# Changing a nanobody against ribosomal protein bS6

The target is small ribosomal subunit protein bS6 from Desulfuromonas.

Target sequence: MRTYETIYIVHPEIVGDGYQAIVEKFKGILEGLKANVLKVDEWGTRKLAYPVKKQGRGTYVLMAYEAAADVIAELERRMRINENVIKFQTVLLENGYQETVPAAGETEGAEDVEEEVEDNE

Starting nanobody, numbered sequentially along the chain: QVQLVESVGGLVQPGDSLRLSCAASGPFYSLLAMAWFRQVPGKEREFVSHISNDGSTNYADSVEGRFTISRDSAKRTVYLQMNTLAPEDTAAYYCAAGLPFGENPRDPDDYDSWGQGTLVTVSS

Predicted structure:
């Protein structure tokens, strides 16, 4: 089980329910292949550096997930045959998944006692 | 959105070298393209260099051959090695991150996240 991130671009004319169906489809494919989906971010429609399948724009979706390595080949095969996905790419995260958040110092401790906050960690 | 923090810049002499780094935290860093821009007060941000998530690089003509961009995905860091610095390289340097396959990697509008900037001064 390793952590991967996949970006894919949906045809810009696919909007509303059709667009959401595509997002749910690929999330469901990962779940059906026993991947653990960590995050799905929708980054919206953007201009492309060059036309891809005759499109100058595309709608970006990003997924982070944990999976066995053979899951990637099947996910990408299904993306390749989907006519509404105009481009995709997957990368391996050697150091695991990471988000921006944490830190705020709000760590009401897991097993701490309030009296010794400063000495306990 | 990723958060970006540039290393401290500096004051150097003409002909010197300096390496800037930009540390990224947040989701999807490994999918993003990274870039450096620079800005002299009173002027617009100027493209310096770009590196895609597959390692392909692009440089402004004014720095090609002198500056090198690289990235280390394990450390979530992008670097700008600046050699043979000249007074005209004096500027605030900004790290930027954006989606891959964007329309124009030289356009600041293609980047979603920006560092706070770091000053590099080359004496005249």
């Amino acid at each position: 089980m390793r952590t991967y991130e996949t970006i894919y671009i949906v045809h810009p004319e696919i909007v509303g329910d059709g667009y959401q169906a595509i997002v749910e489809k690929f999330k469901g494919i990962l779940e059906g292949l026993k991947a653990n989906v960590l995050k799905v971010d929708e980054w919206g429609t953007r201009k492309l550096a060059y036309p891809v399948k005759k499109q100058g724009r595309g709608t970006y979706v990003l997924m982070a997930y944990e999976a066995a390595a053979d899951v990637i080949a099947e996910l990408e095969r299904r993306m390749r045959i989907n006519e509404n996905v105009i481009k995709f790419q997957t990368v391996l995260l050697e150091n695991g998944y990471q988000e921006t958040v944490p830190a705020a110092g709000e760590t009401e401790g897991a097993e701490d006692v309030e009296e010794e906050v400063e000495d306990n960690e | 959105q990723v958060q970006l923090v540039e290393s401290v810049g500096g004051l150097v002499q003409p002909g010197d070298s300096l390496r800037l780094s930009c540390a990224a935290s947040g989701p999807f860093y490994s999918l993003l393209a990274m870039a450096w821009f620079r800005q002299v007060p009173g002027k617009e941000r100027e493209f310096v260099s770009h590196i895609s998530n597959d390692g392909s690089t692009n440089y402004a003509d004014s720095v090609e051959g002198r500056f090198t961009i690289s990235r280390d995905s394990a450390k979530r860091t992008v670097y700008l090695q600046m050699n043979t610095l000249a007074p005209e390289d004096t500027a605030a340097y900004y790290c930027a991150a954006g989606l891959p396959f964007g329309e124009n990697p030289r356009d600041p509008d293609d980047y979603d996240s920006w560092g706070q900037g770091t000053l590099v001064t080359v004496s005249s």

All structures and effects on binding described here are computational predictions, not measurements.

## Round 1: Phe101 to Leu

In the binder's CDR3 loop, Phe101 rests against target Ile9 and Lys87 and forms a backbone hydrogen bond with Ala49. Leucine is predicted to diminish binding sharply. No reliable pose emerges, suggesting that this site needs a broad aromatic surface.

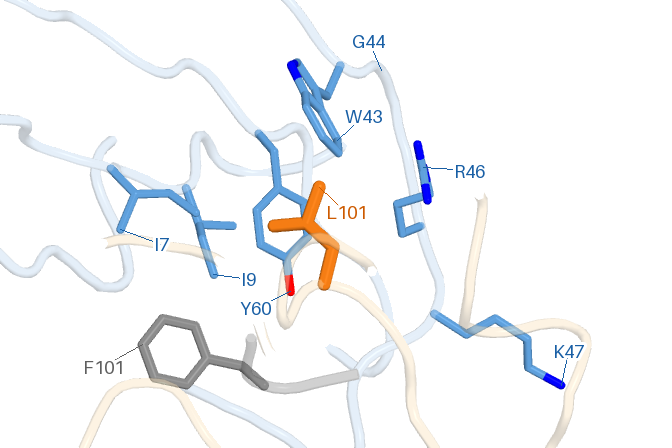
Phe101 to Leu, overlaid on the earlier pose, with the old side chain gray, the new one orange and target residues, including Ile9 and Tyr60, blue. Each close-up shows one of several predicted models, with close polar atoms joined by dashes; the description keeps to bonds found in a majority of the models.

## Round 2: Gly102 to Ala

Neighboring Gly102 also bonds to the backbone of target Ala49. Alanine is predicted to boost binding and enters the working design. It only grazes target Lys47, Leu48, Ala49 and Tyr60, so contacts do not explain the gain; it may stiffen the loop.

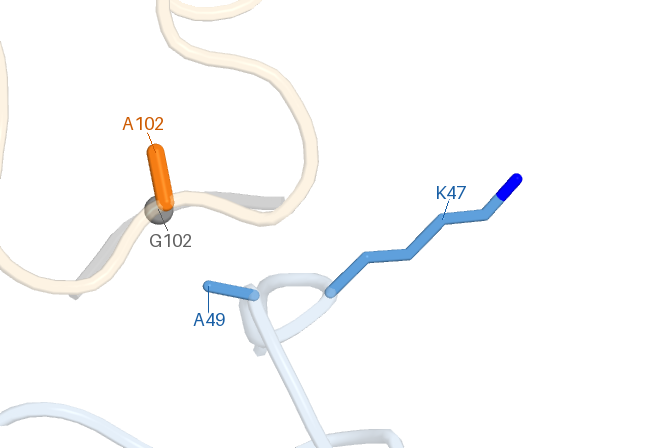
Gly102 to Ala by target Lys47 and Ala49, with the old binder overlaid on the new pose.

## Round 3: Ser52 to Asn, Phe101 to Trp

Ser52 in CDR2 has no lasting contact, while Phe101 touches target Ile9, Lys87 and Gln89. The pair is predicted to boost binding and is kept. In a shifted pose, Trp101 retains those contacts and adds target Ile7 and Tyr60, while Asn52 stays unengaged. The larger ring plausibly fills the site better, though neither change is tested alone.

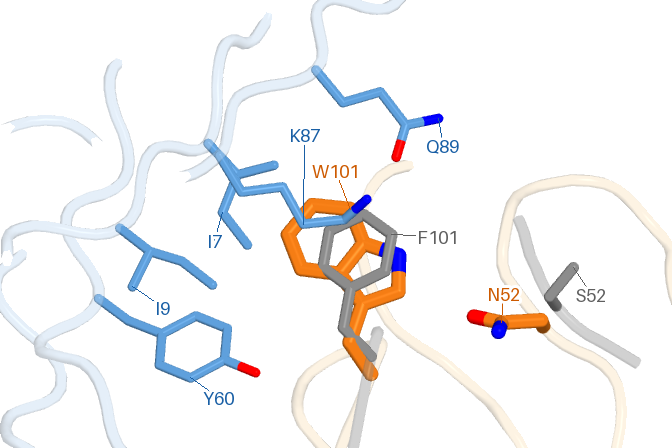
Phe101 to Trp and Ser52 to Asn, with target Ile7, Ile9 and Tyr60.

## Round 4: Leu31 to Lys, Pro100 to Leu, Trp101 to Met, Glu103 to Ile

Leu31 in CDR1 meets target Glu5, Ile7, Leu62 and Val91. Flanking Trp101, Pro100 contacts target Ile7 and Tyr60, and Glu103 contacts target Lys47. Together the changes are predicted to diminish binding greatly, leaving no dependable pose. Charge on a hydrophobic patch and loss of the aromatic ring are both plausible causes.

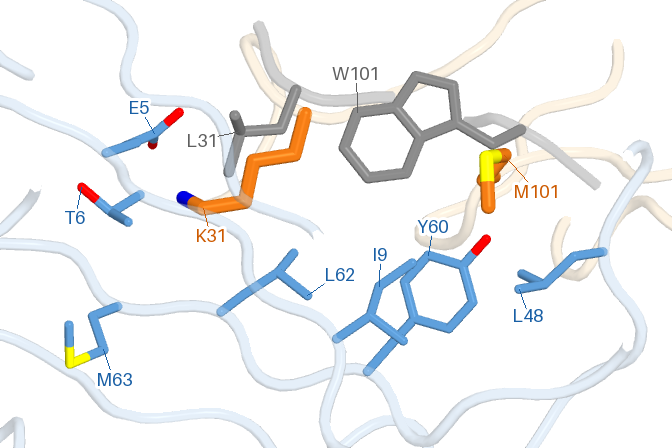
Trp101 to Met and Leu31 to Lys, overlaid on the earlier pose near target Ile9 and Leu62.

## Round 5: Glu103 to Val, Asp112 to Phe

In CDR3, Glu103 bonds to the backbone of target Lys47, while Asp112 touches target Trp43 and forms a salt bridge with Arg46. Predicted binding stays about level, and neither change is kept. The pose shifts, with Val103 skimming target Ala49 and Phe112 against target Trp43. Nonpolar contact may offset the lost polar bonds.

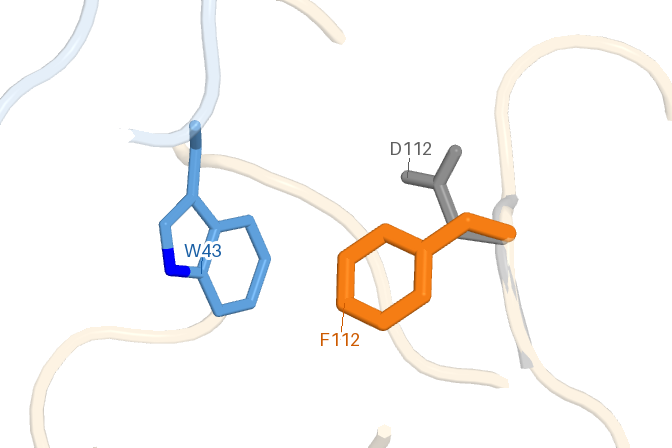
Asp112 to Phe by target Trp43, with the old binder overlaid on the new pose.

## Round 6: Pro100 to Val, Glu103 to Val

Pro100 lies against target Ile7, its backbone bonded to Tyr60, and Glu103 holds target Lys47. Two valines are predicted to boost binding, and both are carried forward. Each makes only faint contact, but the binder moves: Gly26 and Pro27 reach target Glu99, and Ser30 hydrogen-bonds to target Glu5. The benefit may come from this repositioning.

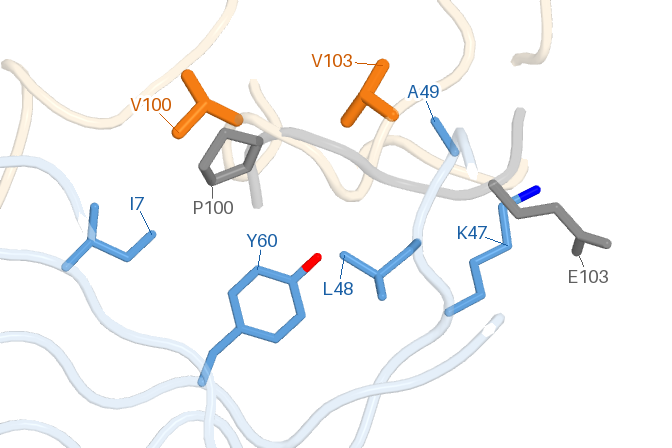
Pro100 to Val and Glu103 to Val, with target Ile7, Lys47 and Tyr60.

## Round 7: Ala33 to Asn, Asp112 to Phe

Ala33 in CDR1 has no regular partner, and Asp112 pairs with target Arg46. These changes are predicted to diminish binding. Asn33 gains no contact, and Phe112 trades the salt bridge for target Trp43, apparently a poor exchange in this setting.

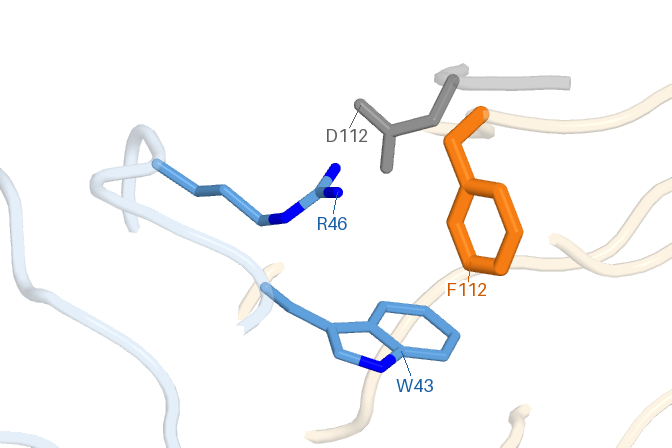
Asp112 to Phe beside target Trp43 and Arg46.

## Round 8: Gly26 to Gln, Leu99 to Arg

Gly26 in CDR1 bonds to the backbone of target Glu99, and the binder's Leu99, in CDR3, nestles among target Ile7, Trp43, Tyr60 and Leu62. The prediction is greatly diminished binding, without a credible pose. Arginine probably suits that hydrophobic cluster badly, although losing glycine may also matter.

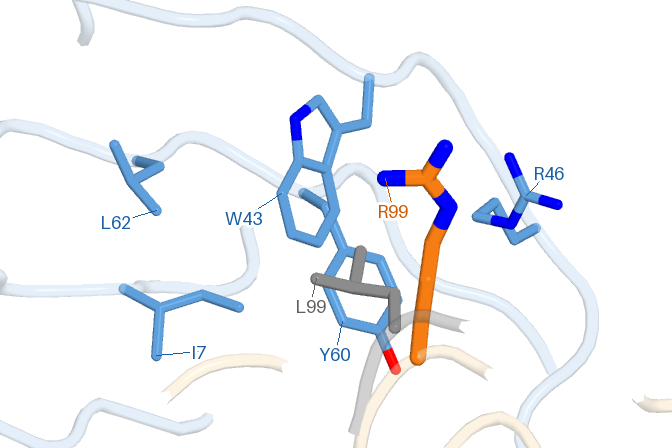
Leu99 to Arg among target Ile7, Trp43, Tyr60 and Leu62.

## Round 9: Asp112 to Phe

Asp112, the partner of target Arg46, now changes alone. This is predicted to diminish binding steeply. Phe112 meets target Trp43, but the pose shifts and binder Leu99 leaves target Leu62. The salt bridge may help hold this working design in place.

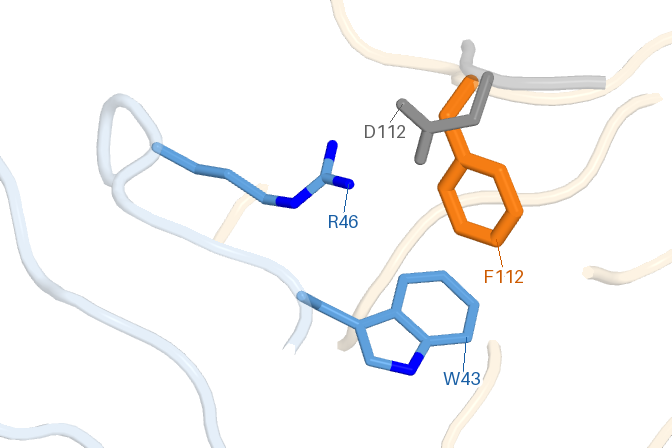
Asp112 to Phe with target Trp43 and Arg46.

## Round 10: Ala33 to Asn, Asn104 to Leu

Ala33 is unengaged, and Asn104 in CDR3 brushes target Ala49. Replacing both is predicted to diminish binding. Leu104 settles against target Ala49 and Tyr60's neighbor in the site, Tyr50, while framework Arg76 loses target Glu99 as the pose shifts. The contacts do not show which change is responsible.

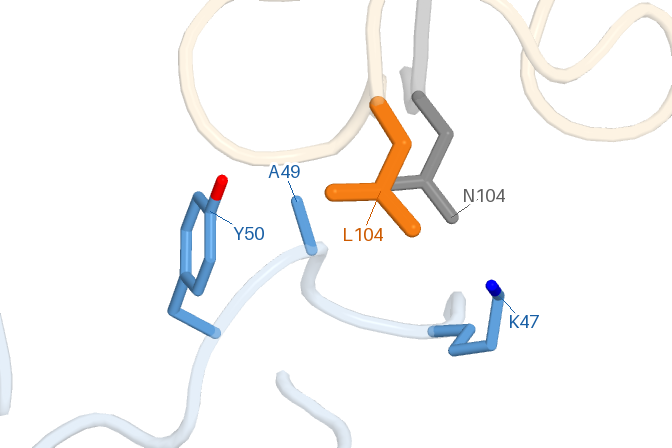
Asn104 to Leu near target Ala49 and Tyr50.

## Round 11: Leu31 to Ile

Leu31 sits against target Glu5, Ile7 and Leu62. Its isomer is predicted to diminish binding severely. Ile31 keeps the two hydrophobic partners but loses Glu5, and the binder shifts. Branching next to the backbone probably spoils a close fit.

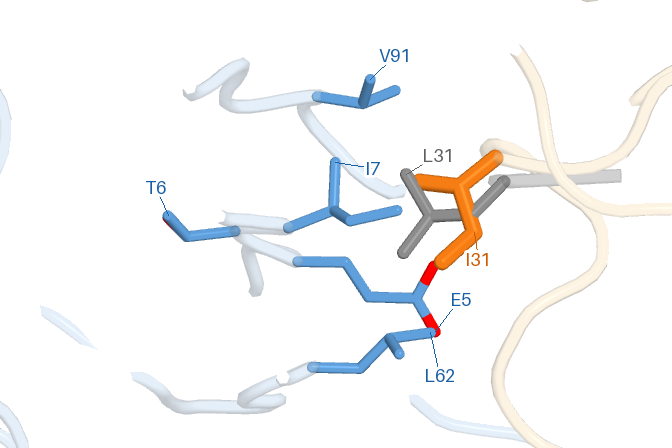
Leu31 to Ile with target Glu5, Ile7 and Leu62.

## Round 12: Leu31 to Glu, Trp101 to Tyr

Leu31 adjoins target Glu5, while Trp101 spans target Ile7, Ile9, Tyr60 and Lys87 through Gln89. Modelled binding is much diminished, and the pose becomes uncertain. Glu31 may be repelled by target Glu5, and tyrosine offers less surface than tryptophan.

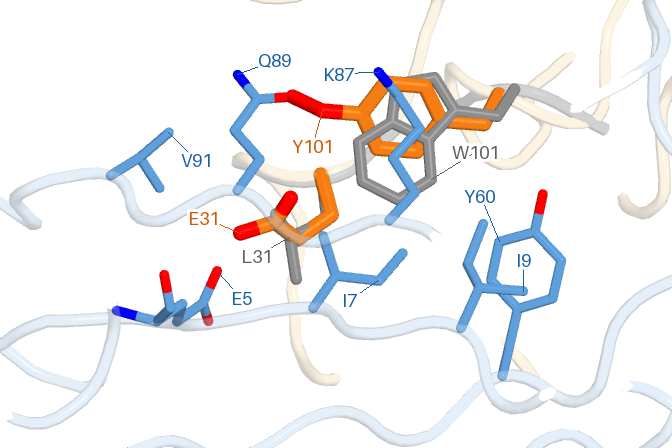
Trp101 to Tyr and Leu31 to Glu, with target Glu5, Ile7 and Ile9.

## Round 13: Phe28 to Asn, Leu31 to Val, Asn104 to Arg, Asp107 to Glu

Phe28 in CDR1 covers target Glu5, Lys39, Asp41 and Leu62 through Ala64, sharing partners with binder Leu31. Asn104 and Asp107 graze target Ala49 and Lys47, respectively. The set is predicted to diminish binding. Asn28 hydrogen-bonds to target Asp41, Val31 loses target Glu5, Arg104 meets target Ala49 and Glu107 disengages. Reduced CDR1 packing may outweigh the new bond.

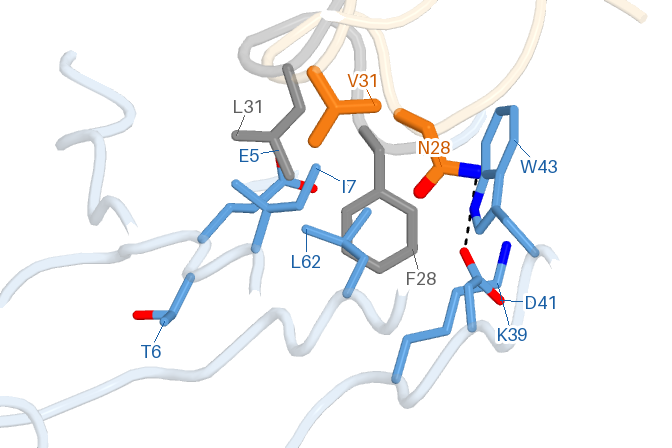
Phe28 to Asn and Leu31 to Val, with target Glu5, Asp41 and Leu62.

## Round 14: Asp112 to Leu

Asp112 still pairs with target Arg46. With leucine there, predicted binding diminishes. Leu112 touches target Trp43, which again seems insufficient to repay the lost salt bridge.

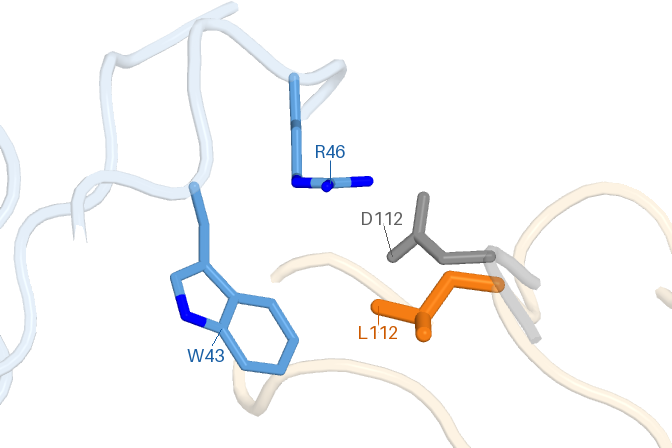
Asp112 to Leu beside target Trp43 and Arg46.

## Round 15: Gly26 to Ser, Leu32 to Val

In CDR1, Gly26 bonds to target Glu99 and Leu32 just reaches target Trp43. The changes are predicted to diminish binding heavily. The backbone bond disappears, Val32 has no stable contact, and binder Phe28 loses target Glu5 and Met63. The loop's placement may depend on glycine's flexibility.

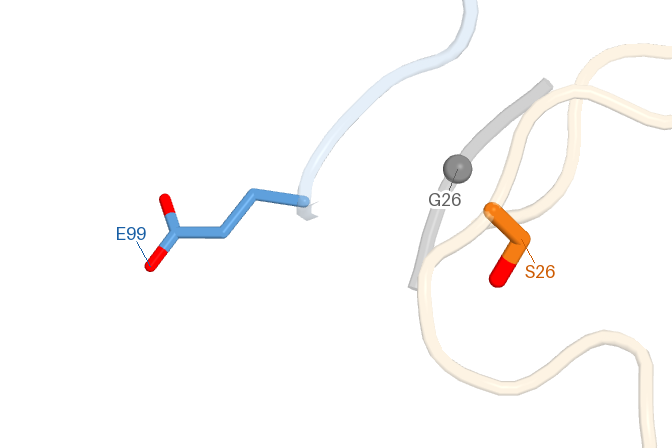
Gly26 to Ser by target Glu99, with the old binder overlaid on the new pose.

## Round 16: Phe28 to Tyr, Asp107 to Ser

Phe28 reaches target Met63 and Ala64 within its broad site, and Asp107 skims target Lys47. Binding is predicted to diminish drastically. Tyr28 hydrogen-bonds to target Lys39 and Asp41 but leaves Glu5, Met63 and Ala64, while binder Ser107 is unengaged. The hydroxyl probably draws the ring out of its seat.

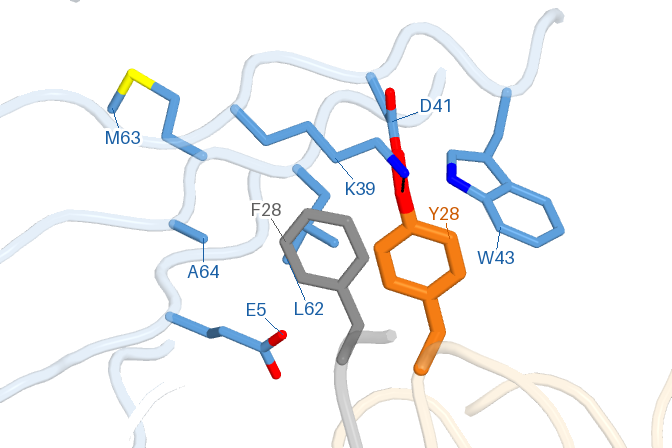
Phe28 to Tyr among target Lys39, Asp41, Met63 and Ala64.

## Round 17: Tyr29 to Phe, Val100 to Pro, Asn104 to Leu, Asp112 to Phe

Tyr29 in CDR1 lightly touches target Glu5, as Val100 does target Ile7 and Tyr60, and Asn104 target Ala49. Asp112 pairs with target Arg46. The combination is predicted to boost binding and becomes the working design.

Pro100 regains its hold on target Ile7 and Tyr60, Leu104 meets target Ala49, Phe112 meets target Trp43, and Phe29 remains peripheral. In the shifted pose, Phe28 recovers its backbone bond to target Glu5. Proline may favor an arrangement that tolerates Phe112, as in round 5, but no single change can be credited.

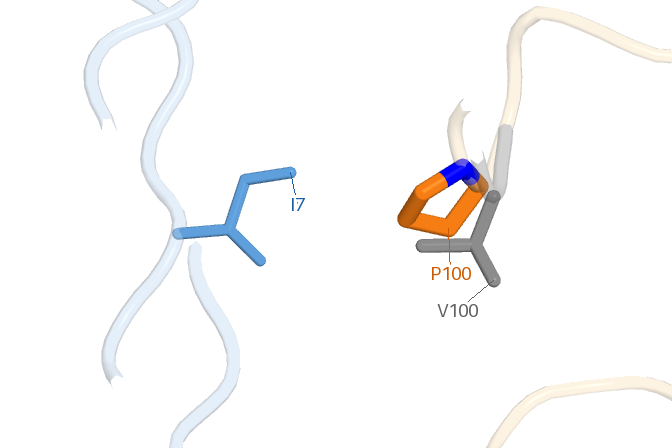
Val100 to Pro beside target Ile7.

## Round 18: Phe29 to Ile, Asn53 to Arg

Phe29 grazes target Glu5, and Asn53 in CDR2 hydrogen-bonds to target Gln89. This pair is predicted to diminish binding greatly. Arg53 keeps that bond, but Ile29 disengages and Phe28 loses its backbone bond to target Glu5. Either change could have displaced the binder.

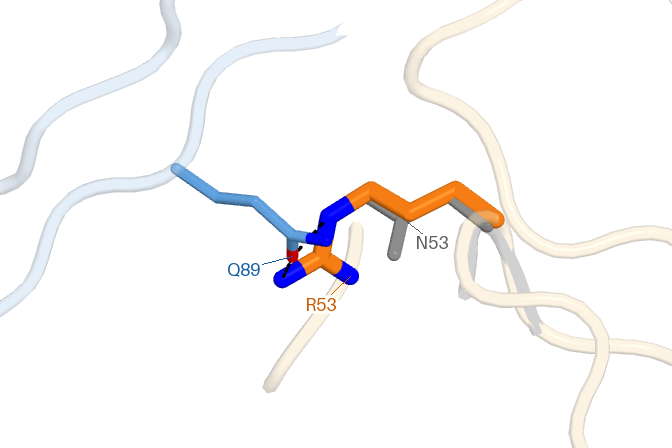
Asn53 to Arg by target Gln89, with the old binder overlaid on the new pose.

## The resulting design

The best design comes from round 17 and is predicted to bind far better than the start. It carries Phe29, Asn52, Trp101, Ala102, Val103, Leu104 and Phe112, with Pro100 restored.

Final sequence: QVQLVESVGGLVQPGDSLRLSCAASGPFFSLLAMAWFRQVPGKEREFVSHINNDGSTNYADSVEGRFTISRDSAKRTVYLQMNTLAPEDTAAYYCAAGLPWAVLPRDPDDYFSWGQGTLVTVSS

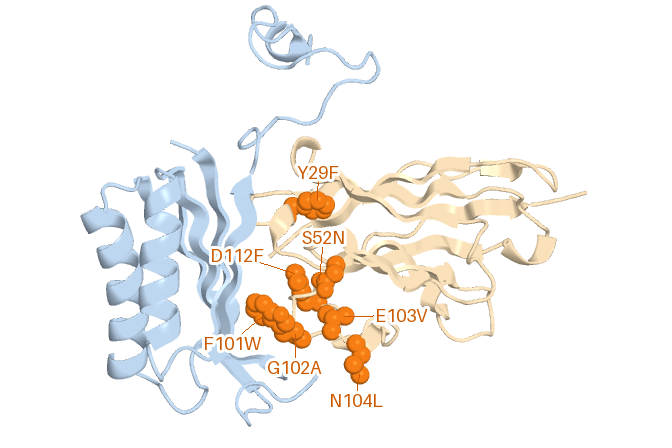
The final complex, with the target pale blue, the binder pale orange and changed side chains as orange spheres.

## What bS6 wants from a binder

The predictions favor closely fitted hydrophobic side chains across the target's strands. In CDR1, that means phenylalanine at 28 and leucine at 31, both against target Glu5 and Leu62. In CDR3, it means leucine at 99 and a large aromatic at 101, preferably tryptophan. Hydrogen bonds complete the interface, from binder Asn53 to target Gln89 and from the backbones of Pro100 and Trp101 to target Tyr60 and Ala49.

Position 112 depends on context: aspartate is favored in designs with Val100, while phenylalanine is accommodated in combinations with Pro100. The predictions disfavor designs with charge at 31 or 99, beta branching at 31, polar replacements at 28 or nonaromatic residues at 101.